# Side-chain swaps in a nanobody against a Syntrophomonas DUF2508 domain-containing protein

Target sequence: MKICATIWDWACNYLVLKEDDESKKEVSLEDMLQDAHREVQEAENLFARVEDEEMIDYAILNLQAAEKRYNYLLKIMKEQGKAEESLES

Starting nanobody sequence: DVQLQASGGGSVQAGGSLRLSCVASQNVSLMSALGWYRQVPGSQRERVALIISDVINYAGSVEGRFTISRDNAKNSIYLQMNNLKPEDSAVYYCRADLDRIYWGQGTQVTVSS

Here is the predicted structure of the unmutated complex.
């Protein structure tokens, strides 16, 4: 019988997993934006260097996707900045 | 639909220059990609240059000799071709990507020795 395992172990596992999850530790919006910007640069480099015609369509789509993600995160960062500015005022 | 009208082809001696123009029926700033391809009879159409925003891809055979540019006010793209060689002789087609890939009718470039 796992009566304690039903409630107590669940709570203990939740707290322990949350505390021990180094891979889930704080990823800031600024870090995500930096990663998205790097992905745009990598997609730009791929596009500029592609020689294979079949890869051109992939490179075009890949760059478009990276730019959209970057622009979305930039929009979210500006909204966060407005909220923080209001709280500081 | 996007309609593309290419012009500026002609005959020139090796080492010479030509400037191709392509006028689009829609605002070129809306296009996800723009560029130039060329085709010699009996061969597949090959890439010459593509531009996405401010990033340019040149085919290795033309890099340093050709320059692609865009004029959003005129809905046009250009290909400045310098130091032309006989192997550059082909029909040149402009390309624009929007909802699908659109092609111009082509303009003949002939480079003689």
């Amino acid at each position: 019988m796992k009566i304690c395992a039903t409630i107590w172990d669940w709570a203990c596992n939740y707290l322990v997993l949350k505390e021990d999850d180094e891979s889930k530790k704080e990823v800031s919006l600024e870090d995500m934006l930096q990663d998205a910007h790097r992905e745009v640069q990598e997609a730009e480099n791929l596009f500029a260097r592609v020689e294979d015609e079949e890869m051109i369509d992939y490179a075009i789509l890949n760059l478009q996707a990276a730019e959209k993600r970057y622009n979305y995160l930039l929009k979210i960062m500006k909204e966060q900045g407005k909220a923080e500015e209001s709280l500081e005022s | 639909d996007v309609q593309l009208q290419a012009s500026g082809g002609g005959s020139v001696q090796a080492g010479g220059s030509l400037r191709l123009s392509c006028v689009a029926s829609q605002n070129v700033s809306l296009m996800s990609a723009l560029g130039w391809y060329r085709q010699v009879p009996g061969s597949q159409r090959e890439r010459v240059a593509l531009i996405i925003s401010d990033v340019i891809n040149y085919a290795g055979s033309v890099e340093g000799r050709f320059t692609i540019s865009r004029d959003n006010a005129k809905n046009s793209i250009y290909l400045q071709m310098n130091n032309l060689k006989p192997e550059d002789s082909a029909v040149y087609y402009c390309r624009a990507d929007l909802d699908r890939i659109y092609w111009g009718q082509g303009t003949q470039v002939t480079v003689s020795s």

The site on this DUF2508 domain-containing protein was mostly helical. It combined nonpolar Phe47, Ala48, Ile56, Ile60 and Leu63 with acidic Glu44, Glu53, Asp57 and Glu67, plus Arg49, Gln64 and a loop carrying Val50 and Glu51. The nanobody met it through CDR2, with further contacts from CDR1, CDR3 and framework residues Tyr37 and Arg47. Numbering runs sequentially along each chain, without an antibody scheme.

Every structure and binding outcome here came from computation rather than experiment.

## L50F, I56T and N57L

In CDR2, Leu50 packed against target Phe47 and Ile56, while the binder's Ile56 grazed target Phe47 and Ala48. Binder Asn57 lay against target Phe47 and hydrogen-bonded to the backbone there and at Val50. With all three swapped, predicted affinity fell sharply. No reliable pose emerged, and the swaps could not be judged separately.

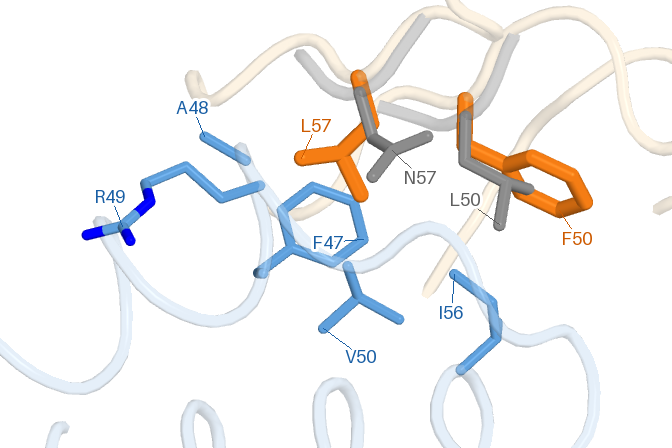
N57L and L50F overlaid on the earlier pose near target Phe47, Val50 and Ile56, with old side chains gray, new ones orange and target residues blue. The close-ups each come from a single predicted structure, whose polar contacts are dashed; only those that persist from model to model count as bonds in the text.

## N57K

This mutant replaced only the backbone-binding amide of binder Asn57. The swap was likely to be highly detrimental to binding, relative to the starting design. Lysine still touched target Phe47, reached Ile56 and bonded to the backbone of Ala48 and Val50. However, binder Tyr37 lost target Glu53, and binder Arg47 lost its bond to the Glu51 backbone. The longer chain may have unsettled the neighboring contacts.

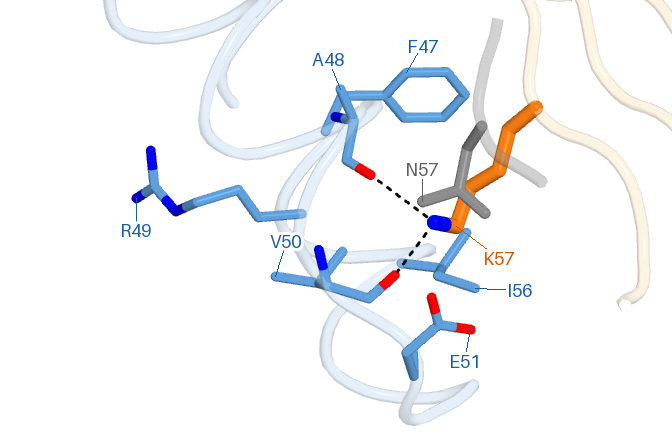
N57K beside target Phe47, Ala48, Val50 and Ile56.

## V55T and N57S

Binder Val55, in CDR2, rested on target Glu44, Phe47 and Ala48, near Asn57's backbone bonds. This mutant was expected to bind much less avidly than the starting design. Its placement was uncertain. Threonine may have been too polar for that surface, or serine too short to reach the backbone.

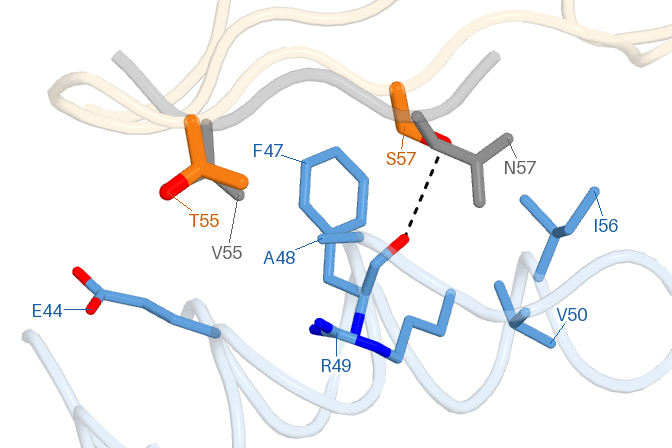
V55T and N57S near target Glu44, Phe47, Ala48 and Val50.

## S53R and N57F

Ser53, in CDR2, only brushed target Glu67, whereas Asn57 bonded to the target's backbone. When both were swapped, computed affinity dropped steeply. There was no dependable pose. Phenylalanine cannot make the amide's hydrogen bonds, a plausible cause, though arginine's share was unknown.

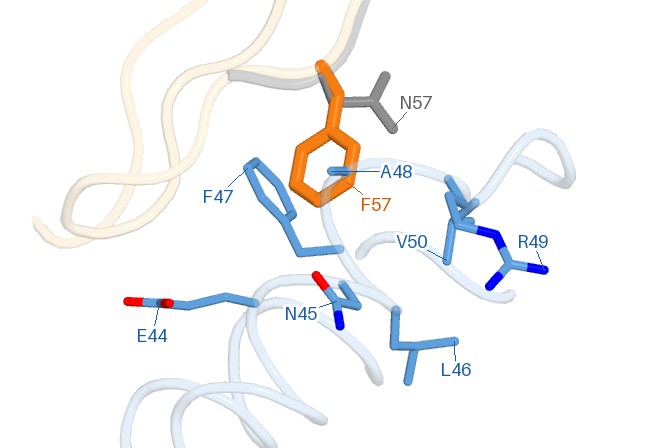
N57F overlaid on the earlier pose by target Phe47, Ala48 and Val50.

## N57L and R95L

Arg95, in CDR3, formed a salt bridge with target Asp57, and binder Asn57 held the backbone of target Phe47 and Val50. Two leucines in their place were predicted to be very harmful to binding. The complex had no trustworthy arrangement, perhaps because neither polar interaction could survive.

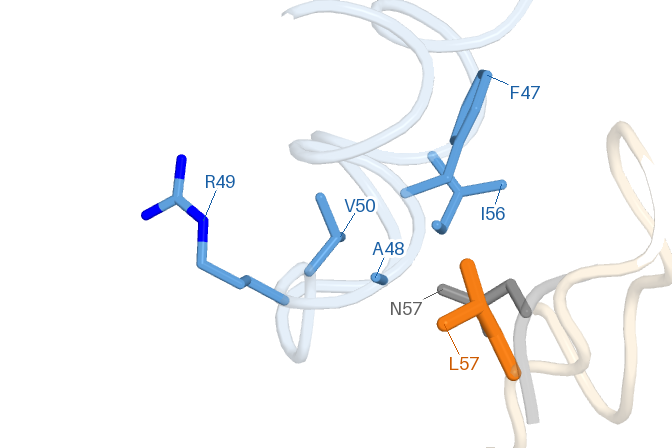
N57L next to target Phe47, Val50 and Ile56.

## N57Q

Glutamine retained the amide with which binder Asn57 met the target's backbone, but added a methylene. The mutant was modelled as binding far less avidly than the starting design. No convincing pose was found, suggesting that the amide's reach mattered as well as its chemistry.

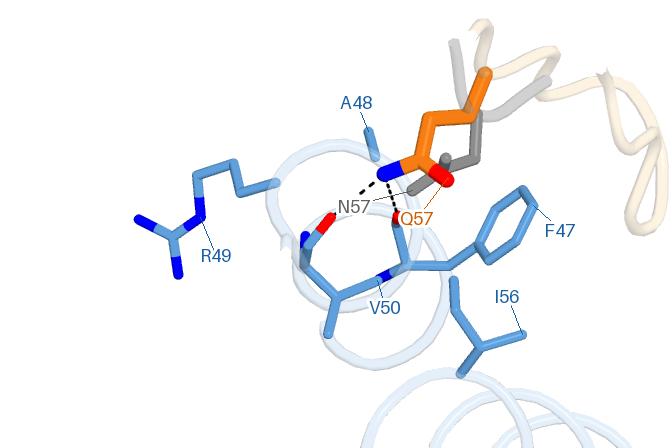
N57Q beside target Phe47, Ala48 and Val50.

## R95Q

This swap neutralized binder Arg95, the partner of target Asp57. Predicted affinity fell. Glutamine made no lasting target contact. Binder Ser53 gained a hydrogen bond to target Glu67, but binder Ser32 and Tyr37 lost theirs to Gln64 and Glu53. The salt bridge probably helped seat the nanobody on this acidic surface.

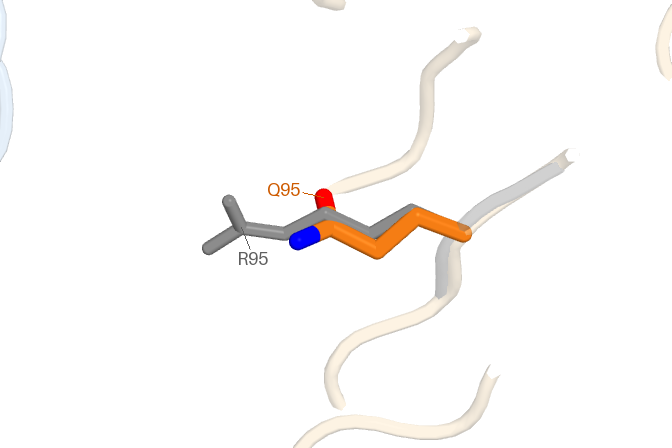
R95Q with the old binder overlaid on the new pose and no target residue near enough to draw.

## V55F and N57T

Binder Val55 had covered target Glu44, Phe47 and Ala48, and Asn57 had bonded to the adjacent backbone. Swapping both was likely to damage binding severely. The mutant could not be placed with confidence. A crowding ring or a shortened hydrogen-bond donor could each have been responsible.

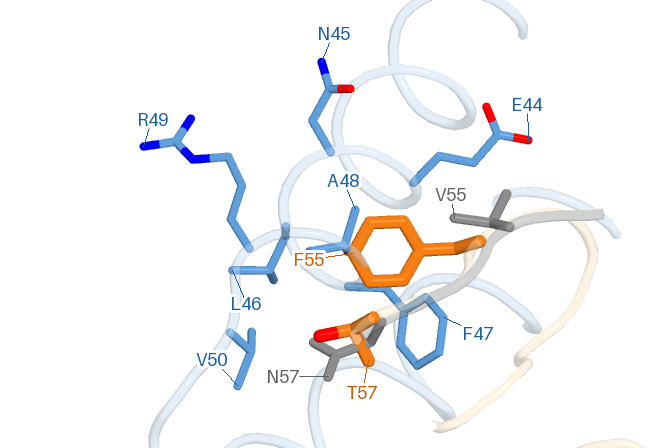
V55F and N57T overlaid on the earlier pose near target Glu44, Phe47 and Val50.

## L50F, I52E and R95L

Binder Leu50 touched target Phe47 and Ile56, CDR2's Ile52 lay against Phe47, Ile60 and Leu63, and Arg95 paired with Asp57. The mutant was expected to bind far less avidly than the starting design. It gave no credible pose. Burying a carboxylate in a nonpolar patch while removing a salt bridge was plausibly costly, though no swap was isolated.

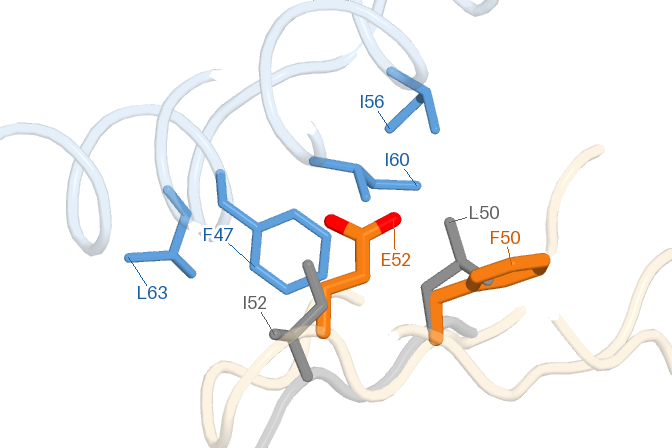
I52E and L50F overlaid on the earlier pose against target Phe47, Ile56, Ile60 and Leu63.

## I52L and I56L

Binder Ile52 sat on the patch of target Phe47, Ile60 and Leu63, while binder Ile56 skimmed Phe47 and Ala48. With leucine at both, predicted affinity rose, and this became the best design so far. The leucines kept the same partners, and binder Ser53 gained a hydrogen bond to target Glu67. Different branching may have let CDR2 settle better, but neither swap could be credited alone.

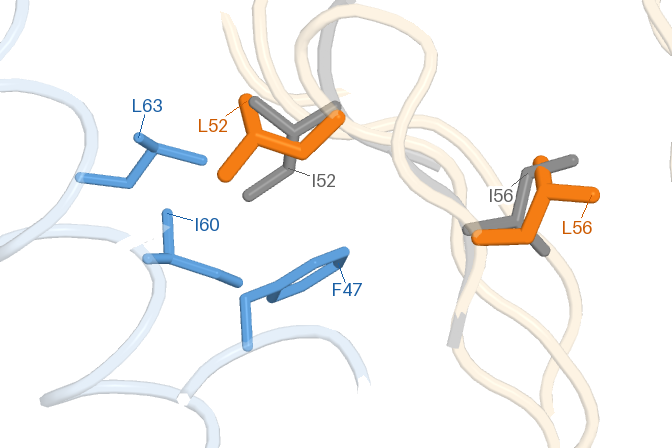
I52L and I56L, with target Phe47, Ile60 and Leu63.

## L50S, S53V and Y58W

Binder Leu50 contacted target Phe47 and Ile56, Ser53 now bonded to Glu67, and CDR2's Tyr58 grazed Glu51. Relative to the best design so far, these swaps were predicted to be strongly detrimental. No reliable pose remained. Losing both nonpolar cover and a hydroxyl could explain this, with tryptophan's role unresolved.

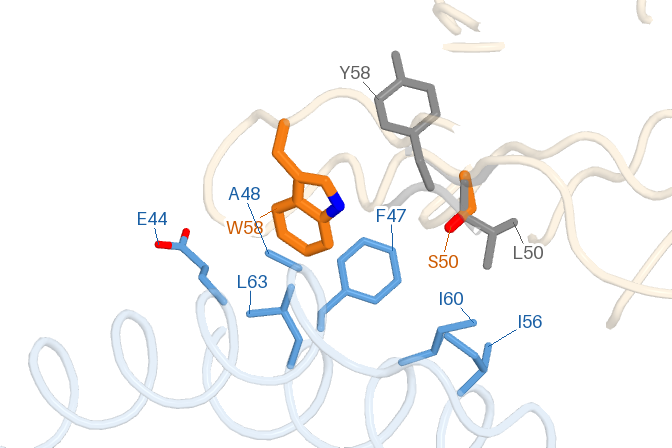
L50S and Y58W overlaid on the earlier pose, with target Phe47, Ile56 and Ile60.

## S32D and S53A

Ser32, in CDR1, packed against and hydrogen-bonded to target Gln64, while binder Ser53 bonded to Glu67. The mutant was expected to bind much less avidly than the best design so far. Both new side chains made only glancing contact. Binder Arg47 gained packing on target Glu53, but binder Tyr37 lost that residue and Ala33 left target Ile60. The missing hydroxyls, or added negative charge near an acidic site, may have been to blame.

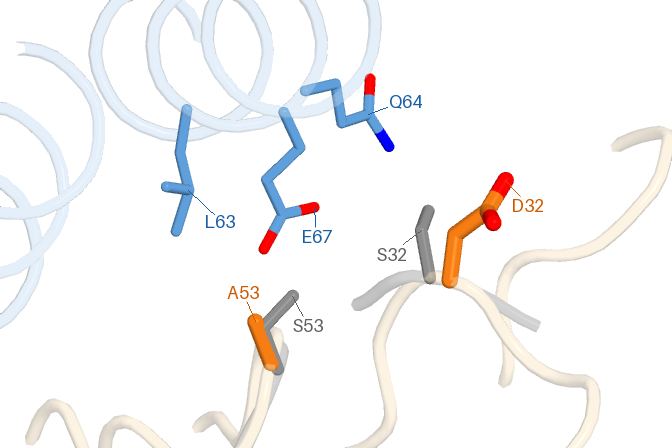
S32D and S53A near target Leu63, Gln64 and Glu67.

## A33V

Ala33, in CDR1, rested its methyl group on target Ile60. With valine there, computed affinity increased, and the swap was carried forward. Valine touched the same residue, probably filling the space more fully. The gain came although binder Tyr37 lost target Glu53, binder Arg47 stopped packing on Glu51, and binder Glu63 approached that like-charged residue.

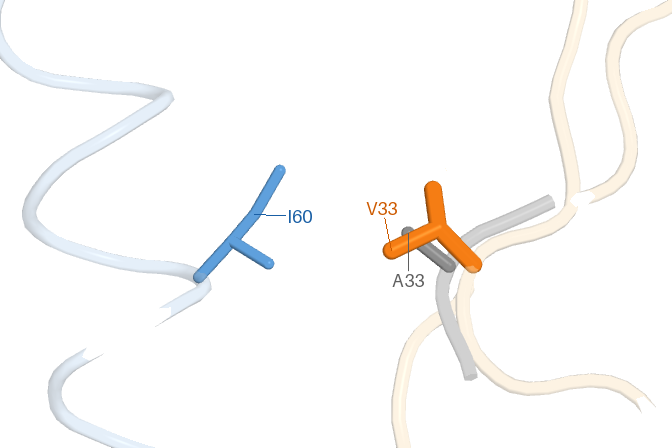
A33V against target Ile60.

## S32T

Threonine added a methyl group to binder Ser32, the hydrogen-bond partner of target Gln64. The swap was likely neutral for binding, relative to the best design so far, and was not kept. Threonine only brushed Gln64, so that bond appeared dispensable here.

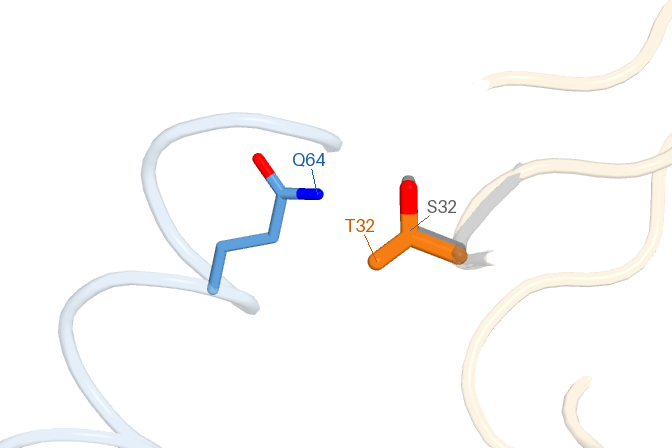
S32T beside target Gln64.

## L56S and N57D

Binder Leu56 lightly touched target Phe47 and Ala48, and Asn57 still bonded to the backbone of Phe47 and Val50. This mutant was modelled as binding far less avidly than the best design so far. Serine kept the light contact, and aspartate stayed against Phe47 but lost the hydrogen bonds. A carboxylate cannot donate to backbone carbonyls, a likely explanation, although serine may have contributed.

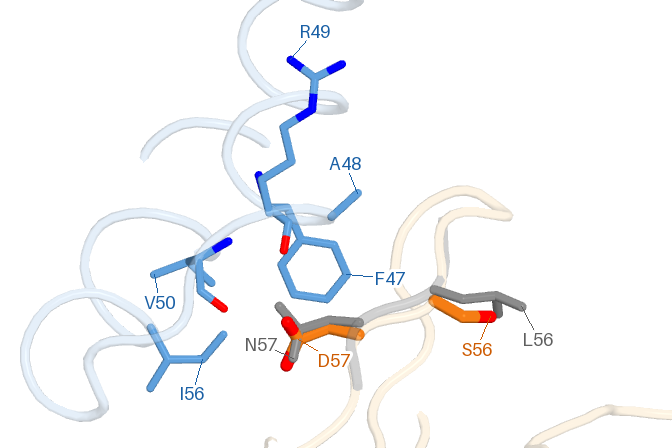
L56S and N57D near target Phe47, Ala48 and Val50.

## D54G, A59K and L98R

Asp54 and Ala59 in CDR2 and Leu98 in CDR3 had no persistent target contacts. When all three were swapped, predicted affinity rose, and the mutant was kept. Only Lys59 reached the target, grazing Glu51. Binder Arg47 regained packing on Glu51 and a bond to the Val50 backbone, and binder Glu63 left Glu51. Conversely, binder Glu46 neared target Glu53, and Leu50 lost target Ile56. A more positive charge probably suited the acidic site, but the individual contributions were unknown.

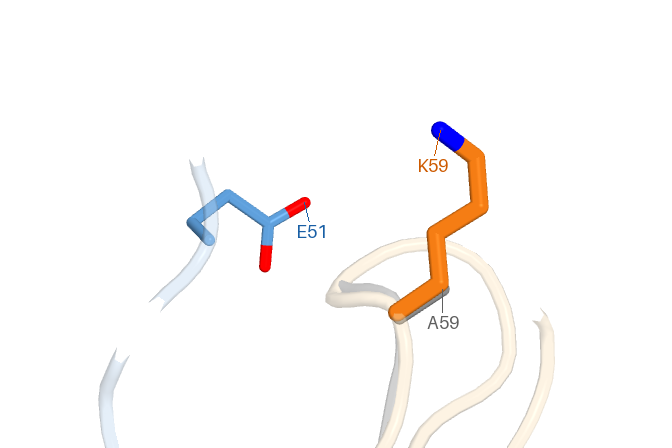
A59K beside target Glu51.

## The final design

The best design overall carried A33V, I52L, D54G, I56L, A59K and L98R. It had a confidently modelled interface and was predicted to bind far better than the start.

Final sequence: DVQLQASGGGSVQAGGSLRLSCVASQNVSLMSVLGWYRQVPGSQRERVALILSGVLNYKGSVEGRFTISRDNAKNSIYLQMNNLKPEDSAVYYCRADRDRIYWGQGTQVTVSS

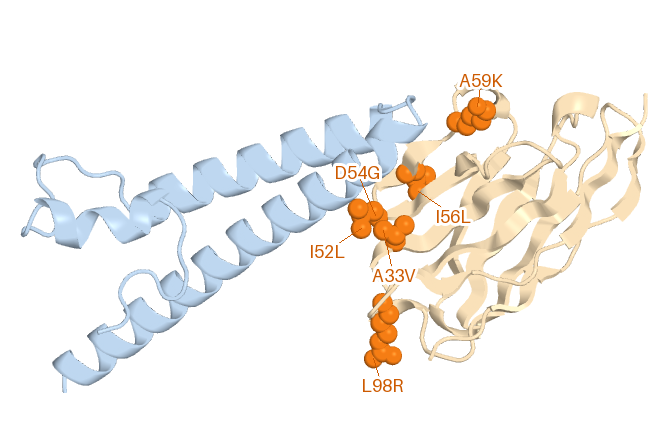
The whole final complex, with the target pale blue, the binder pale orange and side chains that differ from the start as orange spheres.

## What this target wants

The predictions favored modestly sized aliphatic side chains over the target's nonpolar patch: binder Leu50, Leu52 and Val55 around target Phe47, and Val33 on Ile60. Beside them, they favored asparagine at binder position 57, bonded to the backbone of target Phe47 and Val50. Every mutant that replaced it fared far worse, including those with lysine or glutamine alone.

Around the patch, the models favored partners for the target's acids. Framework Arg47 finished with salt bridges to target Glu51 and Glu53 and bonds to the loop backbone, while binder Gly60 bonded to Glu51 through its own backbone. Binder Ser53 supplied a hydroxyl for target Glu67. Arg95 was preferred to glutamine in the starting design, although its salt bridge was absent from the final model. Binder position 32 accepted serine or threonine.

The predictions argued chiefly against replacing Asn57 or neutralizing Arg95. More tentatively, since these swaps came in groups, they disfavored new acidic residues at the interface and polar or aromatic replacements at binder positions 50, 52 and 55.